The starting design is a nanobody whose CDR2 and CDR3 loops rest against helices and a short loop of its target, the UPF0235 protein DCY54_05825 from Chlamydiota.

Starting design: QVQLVESGGGLVQPGRSLRLSCAASGYTLSNEGLAWYRQAPGKQRELVASITTYSLALYADSVKGRFTISRDNGKNTVYLQMNSLKPEDTAVYYCNVIAYNYWGQGTQVTVSS

Target: MTILVVKVTAQASHHSFVSWDQKMLRVRLKAAPEKGQANAALLIYLSRMLGIPRQAIEMTRGHTSRVKYLKIDGVSREALSERIEKSLSLESHQK

Structure prediction before any mutation:
Amino acid sequence: MTILVVKVTAQASHHSFVSWDQKMLRVRLKAAPEKGQANAALLIYLSRMLGIPRQAIEMTRGHTSRVKYLKIDGVSREALSERIEKSLSLESHQK
Amino acid sequence: QVQLVESGGGLVQPGRSLRLSCAASGYTLSNEGLAWYRQAPGKQRELVASITTYSLALYADSVKGRFTISRDNGKNTVYLQMNSLKPEDTAVYYCNVIAYNYWGQGTQVTVSS
């Protein structure tokens, strides 16, 4: 299993990956309709962006913090980092 | 109601090609991660290919270079182009929306002489 650390900036106009420094993925999230839905929205977004089944992502720490600790099953740290880098590259190309 | 319907399976000889389609109704696929899985008799279901929101394609080693996943958001459809088919590709193929537990009923692909 792999631990992914994510820092969230809320209240954005759209979801996006901001930066990756090999330790922390910085993301912006669109405002959720209800306060308790932001964490679920993050996990759905990461599943979509990184090609990881939703049930393979578990938030283990940071439920009420801007910094989230996510347990990822079935993806090595090296593969995860490569997917993050490719996703950032593709997102900036499509902007 | 969300429905995923796979099609394009069949019986083919080794070395031939098939194109699988998965059309969605009751759900818009355009922002989703999508996957193809397969299950051979007596084996566990395995991930074959996936495509992310920004069209990053990921493949199992056993199909890399032979299969291509793609999507057409205008038709609300994901495809699997399967080239150079081998008998070991014989399975029921399922499409799936990665962020949710939405599955189709599957389409049979049989590769034999």
């Amino acid at each position: 299993m792999t631990i992914l650390v994510v820092k969230v900036t809320a209240q954005a106009s759209h979801h996006s990956f901001v930066s990756w420094d090999q330790k922390m993925l910085r993301v912006r999230l669109k405002a959720a309709p209800e306060k308790g839905q932001a964490n679920a929205a993050l996990l759905i977004y990461l599943s979509r962006m990184l090609g990881i089944p939703r049930q393979a992502i578990e938030m283990t720490r940071g439920h009420t913090s801007r910094v989230k600790y996510l347990k990822i099953d079935g993806v090595s740290r090296e593969a995860l980092s490569e997917r993050i880098e490719k996703s950032l590259s593709l997102e900036s190309h499509q902007k | 109601q969300v429905q995923l319907v796979e099609s394009g399976g069949g019986l083919v000889q080794p070395g031939r090609s098939l194109r699988l389609s998965c059309a969605a109704s009751g759900y818009t696929l355009s922002n989703e991660g999508l996957a193809w899985y397969r299950q051979a008799p007596g084996k566990q279901r395995e991930l074959v290919a996936s495509i992310t929101t920004y069209s990053l394609a990921l493949y199992a080693d056993s199909v890399k270079g032979r299969f291509t996943i793609s999507r057409d958001n205008g038709k609300n459809t994901v495809y699997l182009q399967m080239n150079s088919l081998k008998p070991e590709d014989t399975a029921v193929y399922y499409c799936n929306v990665i962020a949710y537990n939405y599955w189709g009923q599957g389409t049979q692909v049989t590769v034999s002489s």

In the binder's CDR3, Ile98 covers the target's Gly51–Pro53 loop, while Ala99 and Tyr100 lie against target Ile44. CDR2 spans from target Met49 to the helix carrying Arg83, Lys86 and Leu90, and Glu32 of CDR1 forms a salt bridge with target Arg48. All structures and binding outcomes here are computed by a prediction model, not measured. Each trial alters the incumbent, the best design so far.

Trial 1 combines Y54R and A99N and is predicted to bind worse. Binder Arg54 keeps the tyrosine's contacts with target Leu90 and Gln94 but loses Met49 and Glu91. Binder Asn99 trades packing on target Ile44 for hydrogen bonds to Ser47 and the Arg54 backbone, which loses its bond to binder Ile98. The new polar contacts may not repay these losses, though neither change can be singled out.

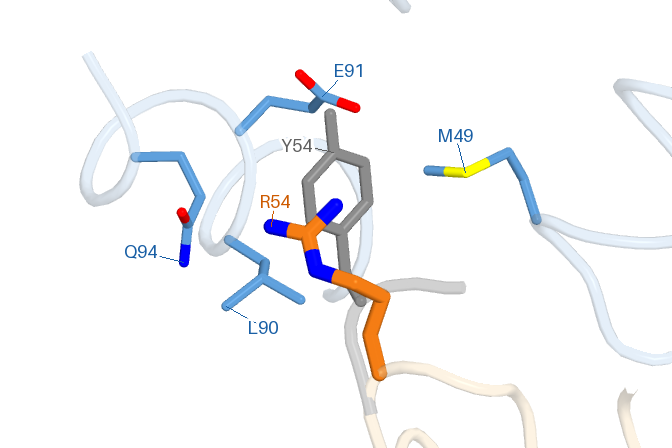
Y54R, with the old side chain gray, the new one orange, and target Met49, Leu90, Glu91 and Gln94 blue. The close-ups each come from a single predicted structure, whose polar contacts are dashed; the text follows the consensus of the predictions, so the two can differ.

Trial 2, T53V, is predicted to bind better. Valine keeps the backbone hydrogen bond to target Arg48 and adds packing against Met49. Swapping a hydroxyl for a methyl probably suits that nonpolar neighbour. This variant becomes the incumbent.

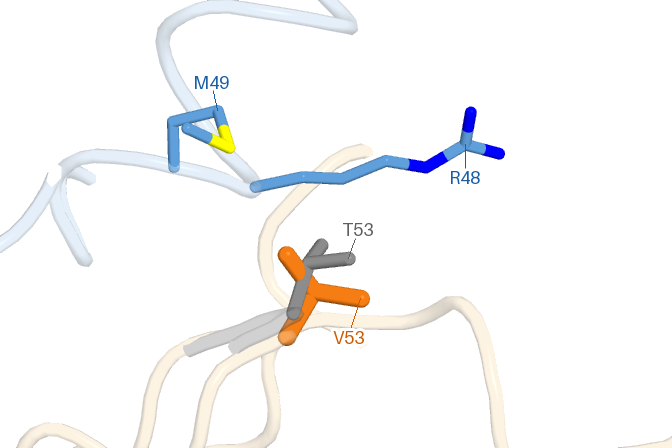
T53V beside target Arg48 and Met49.

With L56Y and Y100V in trial 3, the modelled interaction gets much weaker. In the incumbent, Leu56 lies against target Arg83 and Lys86, while Tyr100 touches target Ile44 and hydrogen-bonds to Arg48. Valine cannot make that side-chain bond, but the variant has no reliable placement, so its contacts are unknown.

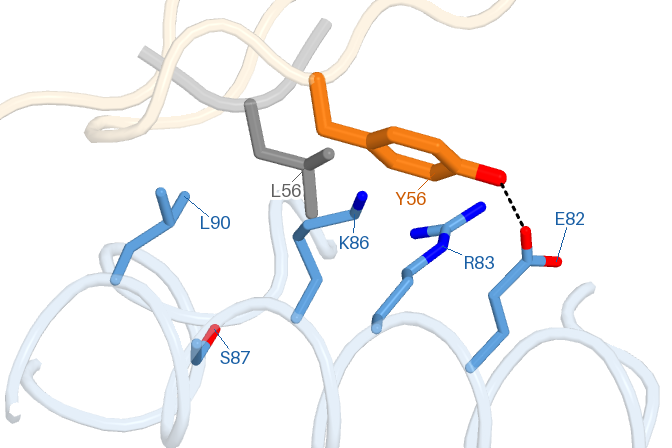
L56Y near target Arg83, Lys86 and Leu90.

Trial 4, L56F, is predicted to impair binding severely. The ring keeps target Lys86 but loses Arg83, and binder Val53 loses its backbone bond to target Arg48. A rigid ring may fit this spot less well than branched leucine, unsettling CDR2.

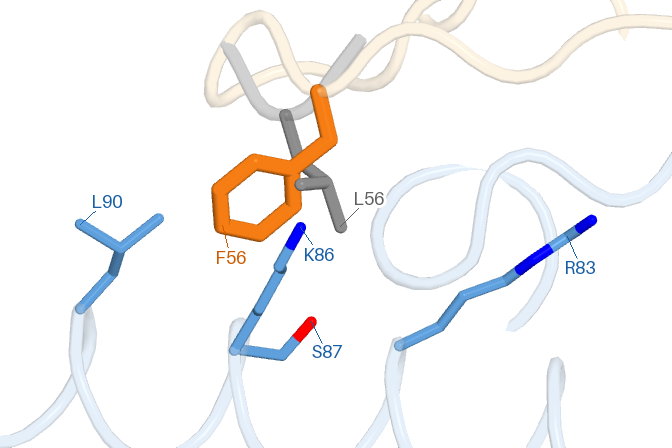
L56F with target Arg83, Lys86, Ser87 and Leu90.

Trial 5 makes Y27D in CDR1, and predicted binding is far worse. The tyrosine only grazes target Arg48, and aspartate finds no lasting partner. Yet binder Thr52 comes away from target Met49 and Leu50, and binder Val53 loses its backbone bond. The effect looks indirect: the tyrosine may help hold the binding loops in shape.

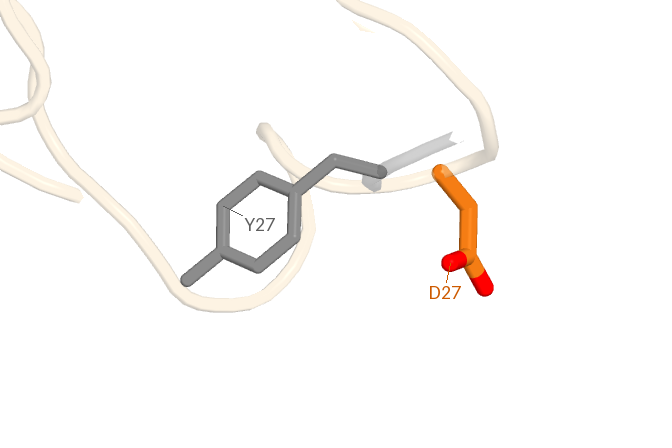
Y27D, with the old binder laid onto the new pose.

In trial 6, I98V weakens the modelled interaction. Valine keeps the backbone bond to target Arg54 and gains one to Ser47, but no longer covers Gly51, Ile52 and Pro53. Binder Val53 also loses its hold on target Arg48 and Met49. A side chain one carbon smaller seems too short to reach the target loop.

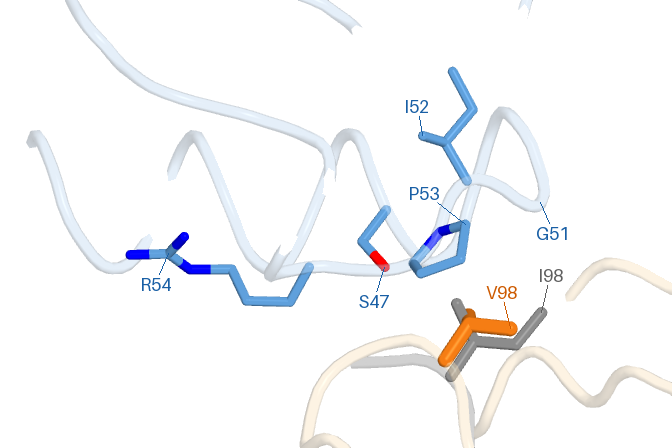
I98V beside target Ser47 and Gly51 through Arg54.

Trial 7 tests L56Y alone and is predicted to bind far worse. Tyrosine touches target Arg83 and Lys86 just as leucine does, so the contacts do not explain the drop. The result does show that this change is damaging without Y100V.

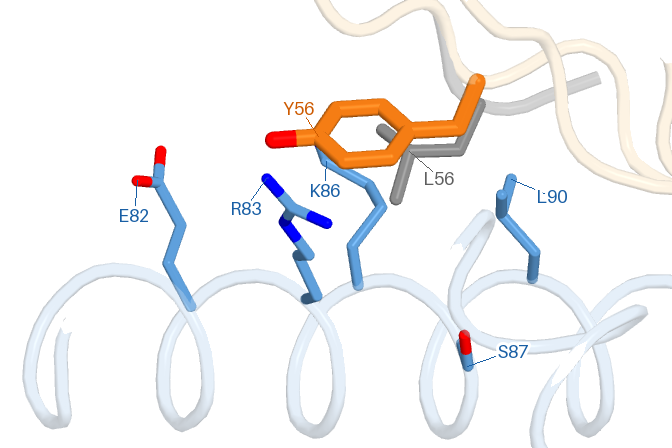
L56Y among target Glu82, Arg83, Lys86, Ser87 and Leu90.

V53I, in trial 8, leaves predicted binding essentially unchanged. Isoleucine retains the backbone bond to target Arg48 and the contact with Met49, and also leans on Arg48. The extra carbon brings no evident benefit, so the incumbent keeps valine.

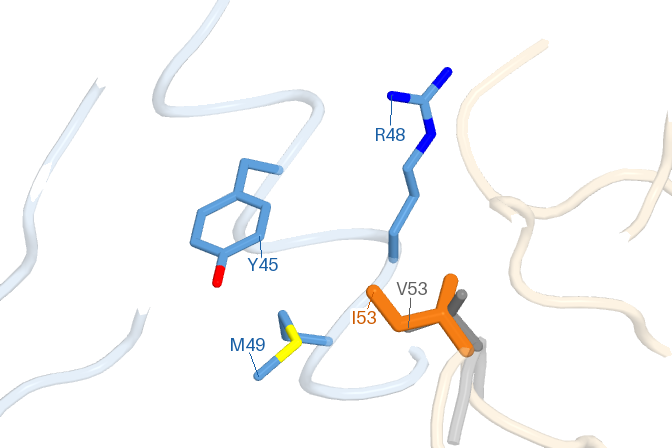
V53I with target Tyr45, Arg48 and Met49.

Trial 9 introduces L56E, and the modelled interaction gets much weaker. Glutamate forms a salt bridge with target Lys86 but gives up Arg83, while the binder loses its Thr52 packing and Val53 backbone bond. Although both target neighbours are positively charged, their long aliphatic stems may be what matters here.

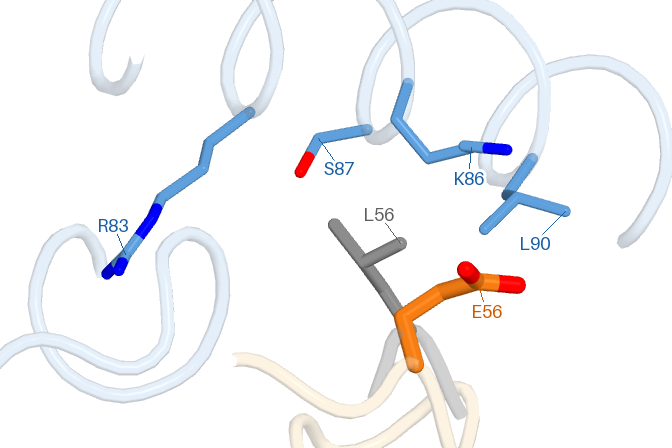
L56E near target Arg83 and Lys86.

Trial 10 pairs Y54F with L56G and is predicted to impair binding greatly. The first change takes the hydroxyl off a ring touching target Met49, Leu90, Glu91 and Gln94. The second removes the side chain lying on target Arg83 and Lys86. No dependable arrangement emerges. Earlier trials make the missing leucine a suspect, but the two effects are not separated.

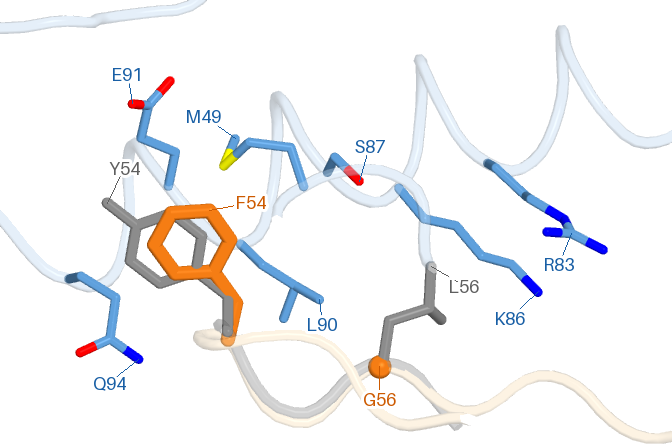
Y54F and L56G laid onto the earlier pose, near target Met49, Lys86 and Leu90.

L58P and I98E together make trial 11, which is predicted to bind far worse. The incumbent's Leu58 touches target Gly51 and Arg83, and its Ile98 covers the target loop. The variant cannot be placed with confidence. Proline might distort the binder's backbone, and glutamate brings charge to a largely nonpolar patch; either could be responsible.

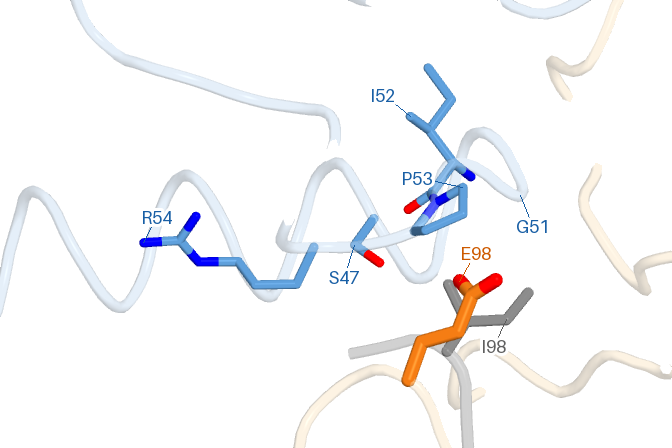
I98E laid onto the earlier pose, by target Ser47 and Gly51 through Arg54.

In trial 12, A99G sharply weakens the modelled interaction. It deletes the methyl group that rests on target Ile44, and the binder's position becomes uncertain. Glycine may also loosen CDR3 right beside its backbone bond to target Arg54.

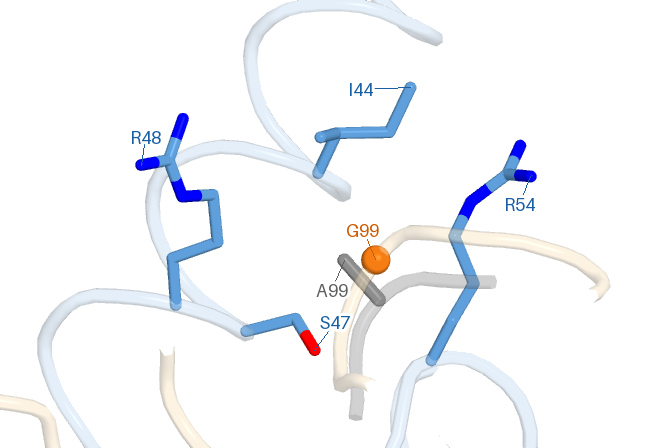
A99G with target Ile44, Ser47, Arg48 and Arg54.

Trial 13, T52W with A99L, is predicted to bind much worse. Both changes enlarge small interface residues: binder Thr52 sits on target Met49 and Leu50, and binder Ala99 on target Ile44. Crowding is plausible, but there is no trustworthy structure to confirm it.

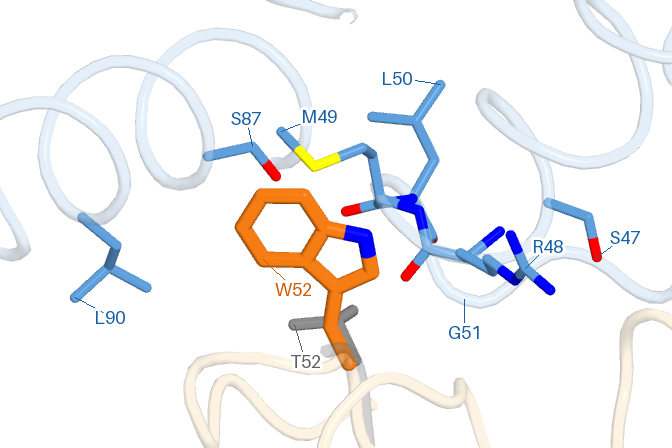
T52W laid onto the earlier pose, near target Met49, Leu50 and Gly51.

Trial 14 combines L58F and Y100H, and the modelled interaction gets stronger. Binder Phe58 keeps leucine's contacts with target Gly51 and Arg83. Binder His100, like tyrosine, touches target Ile44 and hydrogen-bonds to Arg48. Elsewhere, binder Leu56 gains target Leu90 while binder Val53 loses target Met49. These small shifts do not clearly explain the gain or assign it to either change. Both enter the incumbent.

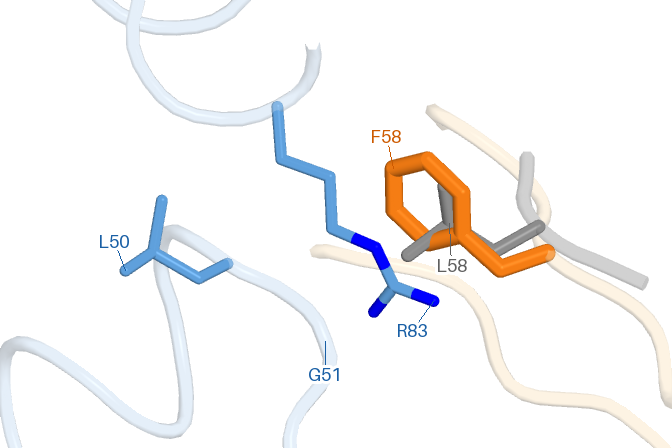
L58F beside target Leu50, Gly51 and Arg83.

Trial 15, I98L, is predicted to improve binding. Leucine preserves the packing on target Gly51, Ile52 and Pro53 and the backbone bond to Arg54, while dropping a bond to Ser47. With size and hydrophobicity unchanged, its different branching may simply fit the loop better. The change is carried forward.

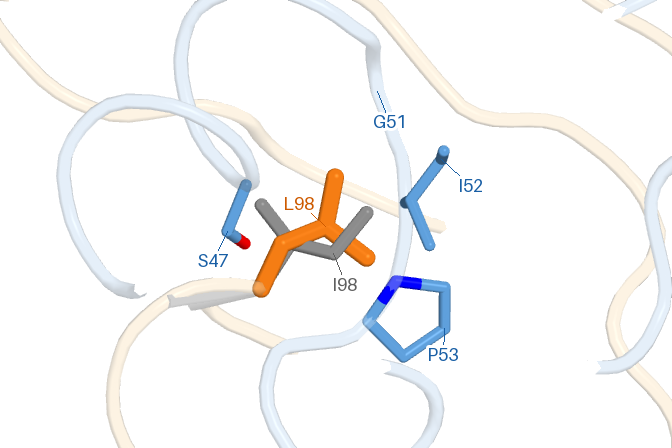
I98L against target Ser47, Gly51, Ile52 and Pro53.

With T52N and L98R in trial 16, predicted binding is far worse. An amide replaces the threonine on target Met49 and Leu50, and a long charged chain replaces the leucine on the target loop. Both may suit these nonpolar surfaces poorly, although the complex is too uncertain to show new contacts.

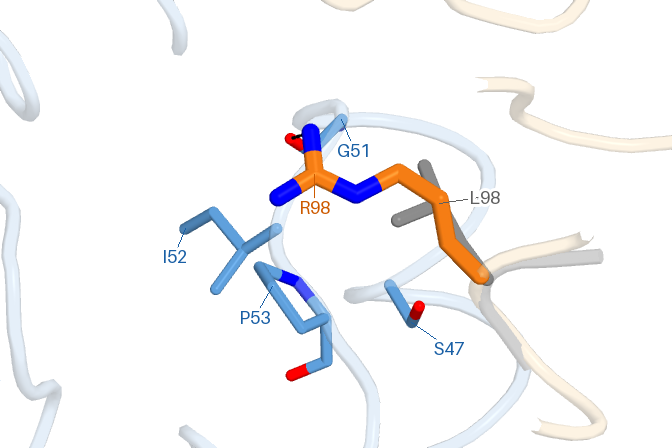
L98R near target Ser47, Gly51, Ile52 and Pro53.

Trial 17 makes Y54L and F58Y and is predicted to bind better. Binder Leu54 keeps target Met49 and Leu90 and exchanges Glu91 and Gln94 for Ser87. Binder Tyr58 stays on target Arg83, and binder Val53 regains target Met49. The more compact leucine may let CDR2 settle closer, but the added hydroxyl on Tyr58 could also contribute. Both changes are kept.

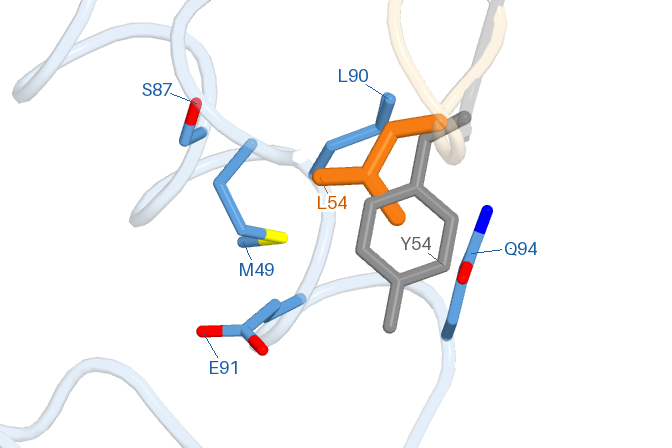
Y54L among target Met49, Ser87, Leu90, Glu91 and Gln94.

This incumbent is the best design overall. It differs from the start by T53V, Y54L, L58Y, I98L and Y100H, and is predicted to bind far better, with a confidently modelled interface.

Final design: QVQLVESGGGLVQPGRSLRLSCAASGYTLSNEGLAWYRQAPGKQRELVASITVLSLAYYADSVKGRFTISRDNGKNTVYLQMNSLKPEDTAVYYCNVLAHNYWGQGTQVTVSS

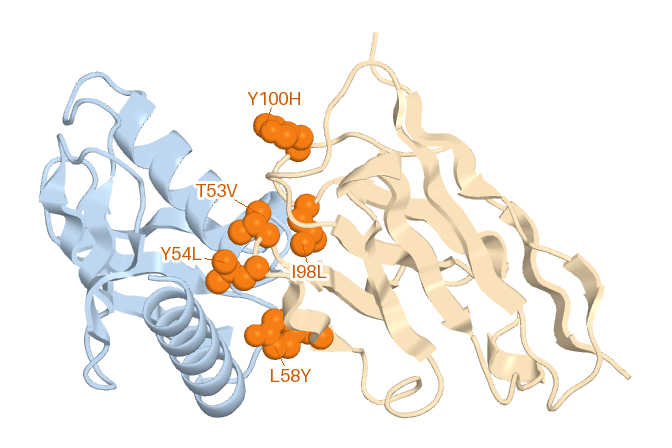
The final complex, with the target pale blue, the binder pale orange and the side chains that differ from the start as orange spheres.

Against this target, the predictions favor closely fitting aliphatic side chains around two backbone hydrogen bonds, from binder position 53 to target Arg48 and from binder position 98 to target Arg54. They favor leucine at 98 over the target's Gly51–Pro53 loop, valine or isoleucine at 53 against target Met49, and leucine at 56 along target Lys86 and Leu90. Binder Leu54, an aromatic ring at 58 on target Arg83, and His100 also fare well, though each is tested only in a pair. Binder His100 and Glu32 supply polar partners for target Arg48.

The predictions also favor keeping the binder's Ala99 on target Ile44, its Tyr27 despite little direct contact, and, less certainly, its small Thr52. They argue against aromatic rings or glutamate at 56, a shorter side chain at 98 and glycine at 99. On the weaker evidence of paired changes, charge at 98 and extra bulk at 52 or 99 are also best avoided.